# Designing an antibody against a cold-shock domain

The target is a protein containing a cold-shock domain (CSD), a small β-barrel fold known for binding single-stranded nucleic acids.

Target sequence: MADREVGTVKWFNDAKGYGFIQRDSGPDVFVHYRAIRGEGHRSLVEGQKVEFSVIQGQKGLQAEDVAKV

The site spans strands bearing W11, F12, N13, Y18, F20, F30 and H32, a loop from D14 to K16, and a stretch including Y33, H41 and R42.

The binder is an antibody Fv, starting from: VH: EVQLEESGPELVRPGTSVKISCKASGYTFTGYSMGWVKQRPGHGFEWIGDILPKYGVITNNEKFRGKAILTADTSSSTAYMQLSSLTSEDSAVYFCARDPIELGAFNYWGQGTSVTVSS VL: DIVLTQAAFSNPVTLGASASISCRSSKSYEDSKGKSDVYWYLQKPGQSPQLLIYQVSKLDSGAPDRFSGSGSGTDFTLRISRVEAEDVGVYYCAQQSNRTLTFGGGTKLEIK

Folding the sequences together gives this model.
């Protein structure tokens, strides 16, 4: 199981389905809507607290299994 | 300033594939999304899909799933679109266009690549 | 999916007059923040499209300030004050919805 972090959504472009999560420390983490837990139109809003895992994507850090908290 | 230079015109046979390039300059390639748009007379513009080059993340128009494959090479600041199983319906002008992540709009366009599929 | 409908030709206008171009969406779409993502593009003869308006009413920095956008729900309008000869071309609306971008059929600006 990957370690879980809590962060704050820095911004999320709902039309495109991606954005960034601000961490307590370290670089911002990319989030794609497919990584958001749930069904249907998955989206986040600026300032939303989220719990997530960080993985090393091909070109940088990405969030996985993102849950609203 | 910002320039998107697409590869030259293509004359190809049905059933083959073609790969169009879009070389970007004048901005940080990995800071923007790259979209692809098809234009045919009588059919207007059709959005094919977008790629985020930094992450390799692709958003496709369902109509073009399986037809168009989007890729990007960050070392050469070049986006690519490969069209497969070509038919006469694929004859069109294809544009690449830069989409600022925050704006969500195509604010710079390539010059267009003409693809002609003839038997 | 959304269908955007535009008349193929504008009402003819004289140089220096105002023109309006309409775009009708087959259904209303707003993002999670309640905003519509509607854009206007101009394609001049022999050229690539250029962005004029984004997010219904925001003017692109490269567009002349005589262009303005308005609308809500399913009805959107591009307005051109003081039409110039170089404004000739085809105007396309576009709308982003459900992570899909759709274009209207285009409206050719007609000068009498």
């Amino acid at each position: 199981m990957a370690d879980r972090e809590v962060g704050t959504v820095k911004w999320f472009n709902d039309a495109k389905g991606y954005g960034f999560i601000q961490r307590d420390s370290g670089p911002d983490v990319f989030v794609h809507y497919r990584a958001i837990r749930g069904e249907g139109h998955r989206s986040l809003v600026e300032g939303q607290k989220v719990e997530f895992s960080v993985i090393q994507g091909q070109k940088g850090l990405q969030a996985e299994d993102v849950a609203k908290v | 300033e910002v320039q998107l230079e697409e590869s030259g015109p293509e004359l190809v046979r049905p059933g083959t594939s073609v790969k169009i390039s879009c070389k970007a300059s004048g901005y940080t390639f990995t800071g923007y999304s790259m979209g692809w748009v098809k234009q045919r007379p009588g059919h207007g513009f059709e959005w094919i899909g977008d790629i985020l080059p930094k992450y390799g993340v692709i958003t496709n128009n369902e109509k073009f799933r399986g037809k168009a494959i989007l890729t990007a090479d960050t070392s050469s600041s070049t986006a690519y679109m490969q069209l497969s199983s070509l038919t006469s319906e694929d004859s069109a002008v294809y544009f690449c266009a830069r989409d600022p992540i925050e704006l969500g709009a195509f604010n710079y366009w390539g010059q267009g690549t003409s693809v002609t599929v003839s038997s | 999916d959304i269908v955007l409908t535009q008349a193929a030709f504008s009402n003819p206008v004289t140089l220096g007059a105002s023109a309006s171009i309409s775009c009708r969406s087959s259904k209303s779409y707003e993002d999670s923040k309640g905003k519509s993502d509607v854009y206007w593009y101009l394609q001049k003869p022999g050229q690539s499209p250029q962005l004029l308006i984004y997010q219904v009413s925001k003017l692109d920095s490269g567009a002349p300030d005589r262009f303005s956008g308005s609308g809500s729900g399913t009805d959107f309008t591009l307005r051109i004050s003081r039409v110039e000869a170089e404004d000739v071309g085809v105007y396309y609306c576009a709308q982003q919805s459900n992570r899909t971008l759709t274009f209207g059929g285009g409206t050719k600006l007609e000068i009498k």

Binder residues carry H: or L: for the heavy or light chain, numbered sequentially along each; unprefixed residues belong to the target. All structures and binding effects here are predicted by computation, not measured. Each mutant is compared with the template, the best design so far, which initially has no reliably predicted pose.

## Heavy-chain loops

What does E to K at position H:102, in CDR-H3, do? The mutant scores level with the template and is set aside. Neither version settles into a dependable pose, so the charge reversal has no contacts to interpret.

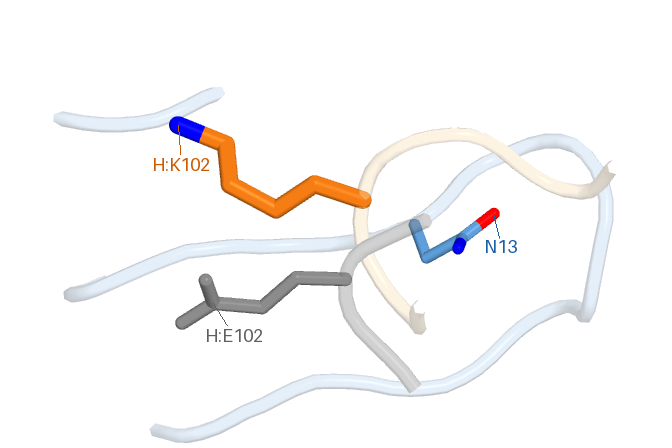
The replacement E to K at H:102 is shown near N13, with the old side chain gray, the new one orange and the target blue. Each close-up shows one of several predicted models, with close polar atoms joined by dashes; a bond that most other predictions lack is treated as absent in the text.

How does S to A at position H:33, in CDR-H1, fare? It scores about the same and is not kept. The alanine, lacking serine's hydroxyl, only grazes Y18.

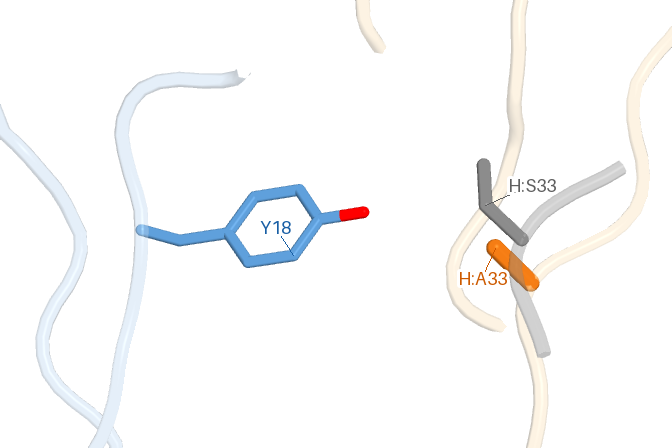
S to A at H:33 is shown with Y18.

What about L to E at position H:103, in CDR-H3? The modelled interaction gets stronger, and this mutant becomes the template. Where the leucine had no dependable placement, the glutamate just brushes N13. So faint a contact does not explain the gain, though a charged residue may suit a largely exposed position better than a greasy one.

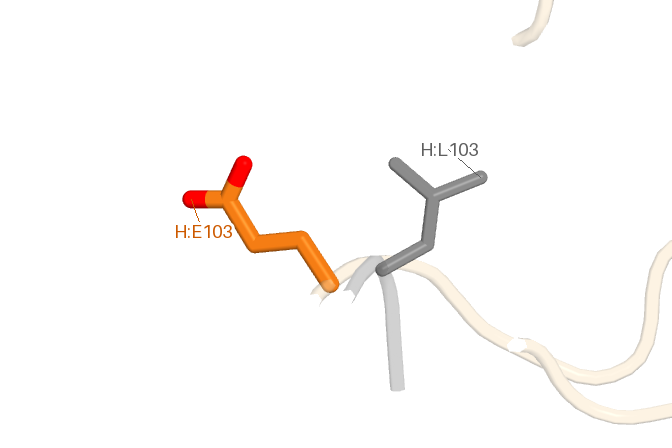
L to E at H:103 is shown, with no target residue close enough to draw.

## CDR-L3 and the D14–K16 loop

What follows from R to S at position L:99? The mutant scores below the template, so arginine stays. L:R99 forms a salt bridge with D14, hydrogen-bonds to the backbones of D14 and R42, and lies against K16, G17, Y33 and H41. Serine bonds to the backbones of A15 and K16 and still touches Y33, but lacks the charge and reach. A few new contacts nearby apparently cannot compensate, and H:I101 also loses its backbone bond to N13.

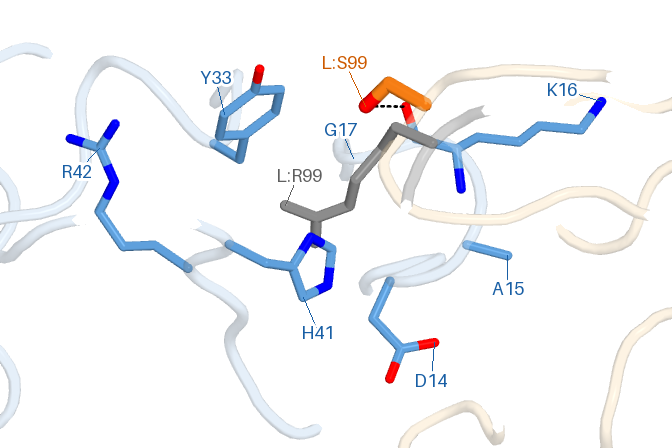
R to S at L:99 is shown with D14, A15, K16, G17, Y33, H41 and R42.

And Q to D at position L:96? This one scores above the template and replaces it. Both residues rest against A15, but aspartate adds a salt bridge with K16, while L:N98 gains a hydrogen bond to H41. A negative charge near the lysine plausibly helps, although the bridge does not persist in later models.

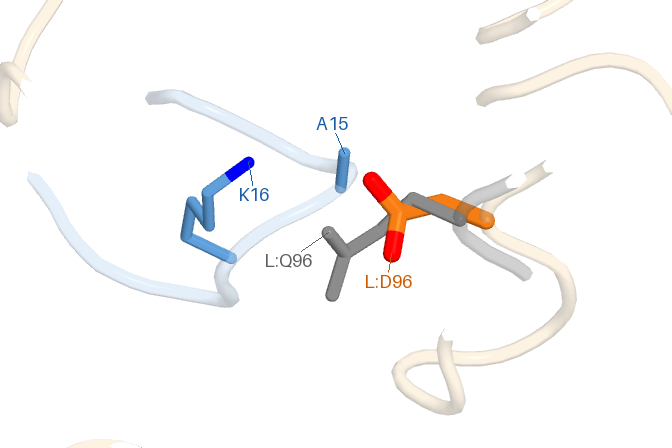
Q to D at L:96 is shown with A15 and K16.

## The surface around W11 and F12

Does E to K at position H:102 behave differently in this template? The score again holds steady, and glutamate stays. Both residues lie against W11 and hydrogen-bond to N13 through their backbone, suggesting that the sign of the charge matters little.

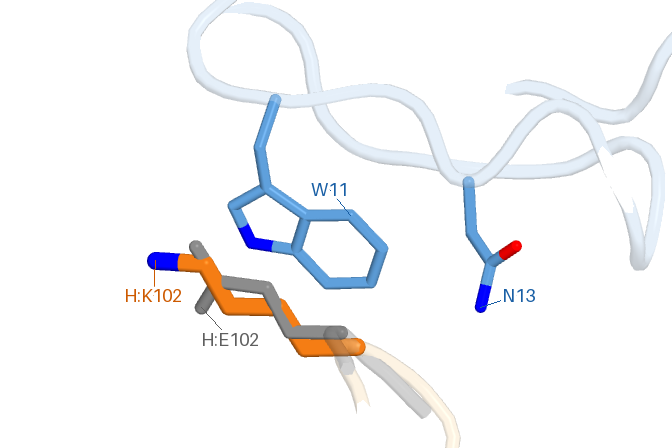
E to K at H:102 is shown with W11 and N13.

What happens with E to D at position H:102? The modelled interaction gets weaker, and the replacement is dropped. Aspartate keeps both contacts, so they do not explain the loss. Its shorter chain may cover the tryptophan ring less well.

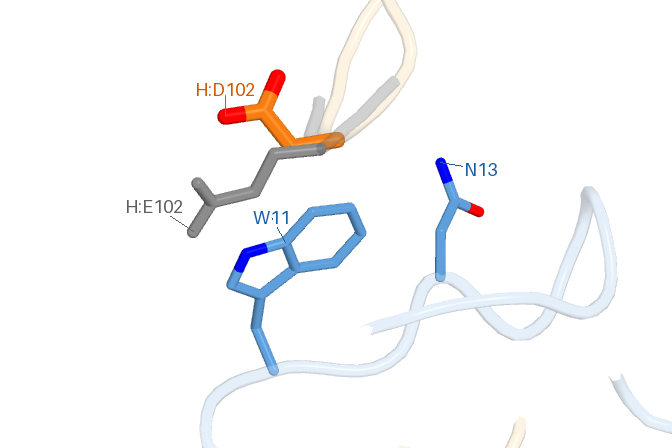
E to D at H:102 is shown with W11 and N13.

How does K to N at position L:33, in CDR-L1, compare? It scores above the template and is carried forward. Lysine only skims F12, while asparagine lightly touches F12, D14 and V45. A short, neutral side chain may fit more easily, but such marginal contacts leave the cause uncertain.

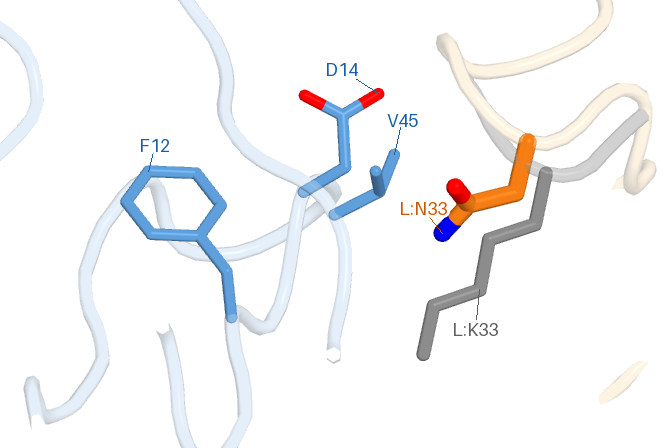
K to N at L:33 is shown with F12, D14 and V45.

## The third loops of both chains

What does R to K at position L:99 bring? The mutant scores far below the template and is discarded. Lysine retains contact with A15 and Y33 but loses the D14 salt bridge and the bonds to the D14 and R42 backbones; H:E102 also loses its bond to N13. Together with the serine result, this suggests that the site needs arginine's flat guanidinium group, which donates several hydrogen bonds at once.

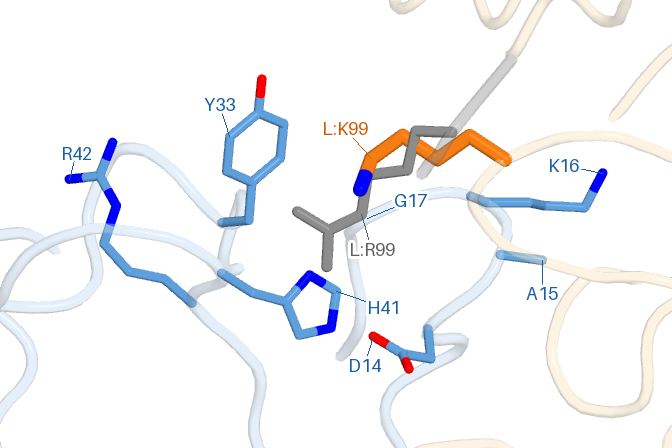
R to K at L:99 is shown with D14, A15, K16, G17, Y33, H41 and R42.

What is the effect of E to F at position H:102? The modelled interaction weakens, so glutamate remains. In this template it hydrogen-bonds to W11 as well as lying against it, and its backbone bonds to N13. Phenylalanine keeps only the packing on W11. Perhaps the rigid ring shifts the backbone away from N13.

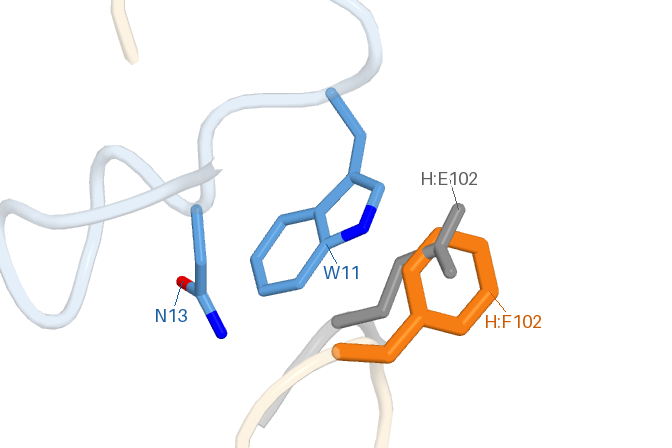
E to F at H:102 is shown with W11 and N13.

What if E to Y at position H:102, D to E at position L:96 and R to L at position L:99 come together? This mutant scores far below the template and is not kept. No reliable pose remains to show the former contacts with W11, N13 and the D14–K16 loop. Losing the arginine is a likely contributor, but the three effects cannot be separated.

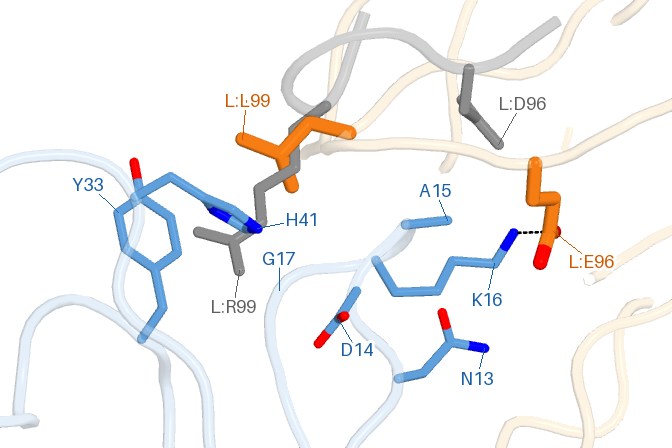
R to L at L:99 and D to E at L:96 are shown with N13, D14, A15, K16, G17, Y33 and H41.

## The aromatic face and its surroundings

How does L to E at position H:52, in CDR-H2, turn out? The modelled interaction gets much weaker, and leucine stays. It sits against Y18 and F30, whereas the glutamate mutant has no dependable pose. Burying a carboxylate against these rings is probably costly.

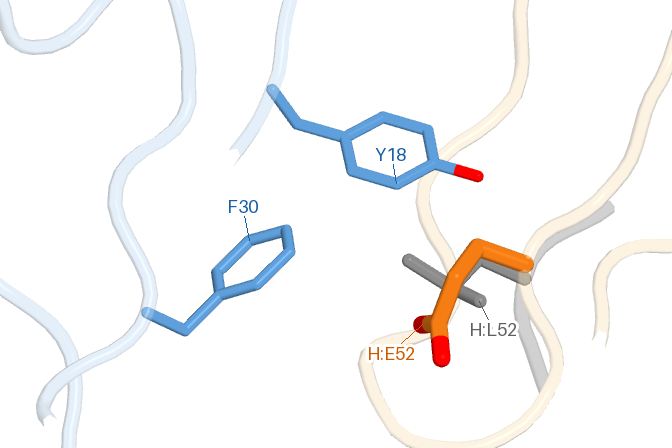
L to E at H:52 is shown with Y18 and F30.

Does D to E at position L:37, in CDR-L1, matter? The score is essentially unchanged, and the template stands. Either acid only grazes A15. Small shifts elsewhere, including a bond from L:N33 to the F12 backbone, bring no net gain.

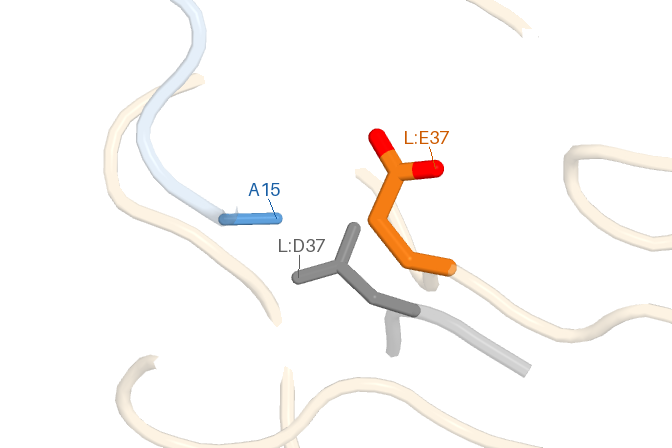
D to E at L:37 is shown with A15.

What comes of combining S to A at position H:33, E to K at position H:102 and F to M at position H:106? The mutant scores above the template, and all three are carried forward. H:33 still only brushes Y18. H:K102 keeps the W11 packing and N13 backbone bond, though not the hydrogen bond to W11. Neither residue at H:106, in CDR-H3, steadily touches the target. The contacts do not explain the gain. The first two replacements are neutral alone in earlier templates, but the third is never tested alone, so none can take the credit.

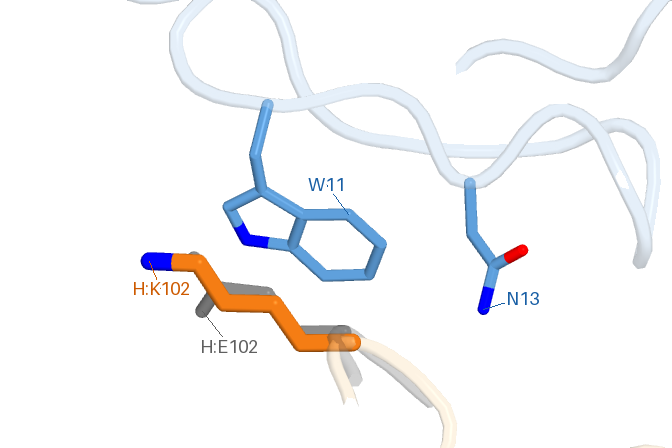
E to K at H:102 is shown with W11 and N13.

## CDR-L3 beside H41

What does N to V at position L:98 do? It scores below the template and is dropped. Asparagine hydrogen-bonds to H41, while valine merely leans on it. Hydrogen bonds appear elsewhere, but L:R99 loses contact with K16 and G17, so the branched, nonpolar residue may disturb its neighbour.

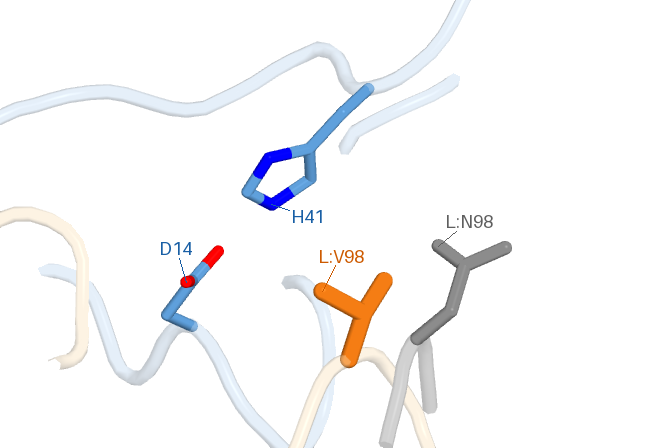
N to V at L:98 is shown with D14 and H41.

And N to S at position L:98? The modelled interaction is about as strong as before, and asparagine stays. Serine hardly reaches H41, and L:R99 also loses its bond to that histidine. These bonds thus seem dispensable, and valine's penalty more likely reflects its shape or lack of polarity.

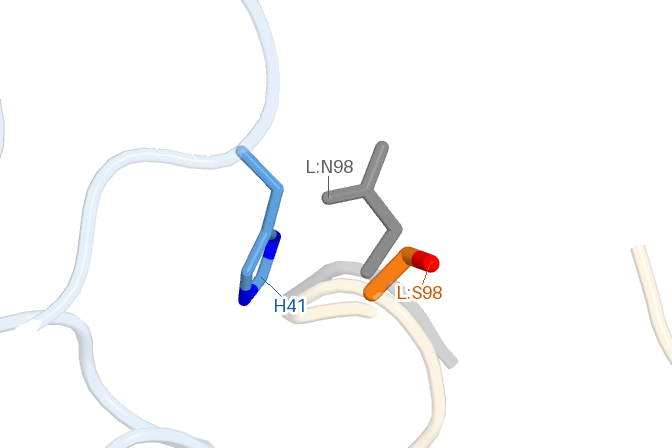
N to S at L:98 is shown with H41.

## The interface as a whole

The best design carries H:A33, H:K102, H:E103, H:M106, L:N33 and L:D96. It scores far above the start and has a confidently predicted interface.

Final sequence: VH: EVQLEESGPELVRPGTSVKISCKASGYTFTGYAMGWVKQRPGHGFEWIGDILPKYGVITNNEKFRGKAILTADTSSSTAYMQLSSLTSEDSAVYFCARDPIKEGAMNYWGQGTSVTVSS VL: DIVLTQAAFSNPVTLGASASISCRSSKSYEDSNGKSDVYWYLQKPGQSPQLLIYQVSKLDSGAPDRFSGSGSGTDFTLRISRVEAEDVGVYYCAQDSNRTLTFGGGTKLEIK

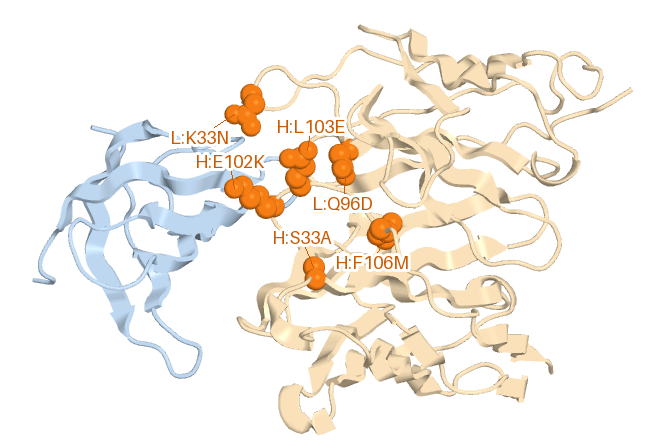
The final complex shows the target in pale blue, the binder in pale orange and side chains that differ from the start as orange spheres.

What does this target want from a binder? The predictions favor arginine at L:99, pairing with D14 and bonding to the target backbone, and hydrophobic leucine at H:52, against Y18 and F30. H:Y55, H:V57 and H:I101 extend the cover over the aromatic face, H:D50 and H:D99 form salt bridges with K16, and L:S32 bonds to D14, though none of these is tested by replacement.

The predictions also favor a long, flexible side chain of either charge at H:102, beside W11, with its backbone bonded to N13. Glutamate is preferred at H:103, aspartate at L:96, asparagine at L:33 and a small polar residue at L:98. They argue against replacing L:R99, even with lysine, and against glutamate at H:52, aspartate or phenylalanine at H:102, and valine at L:98.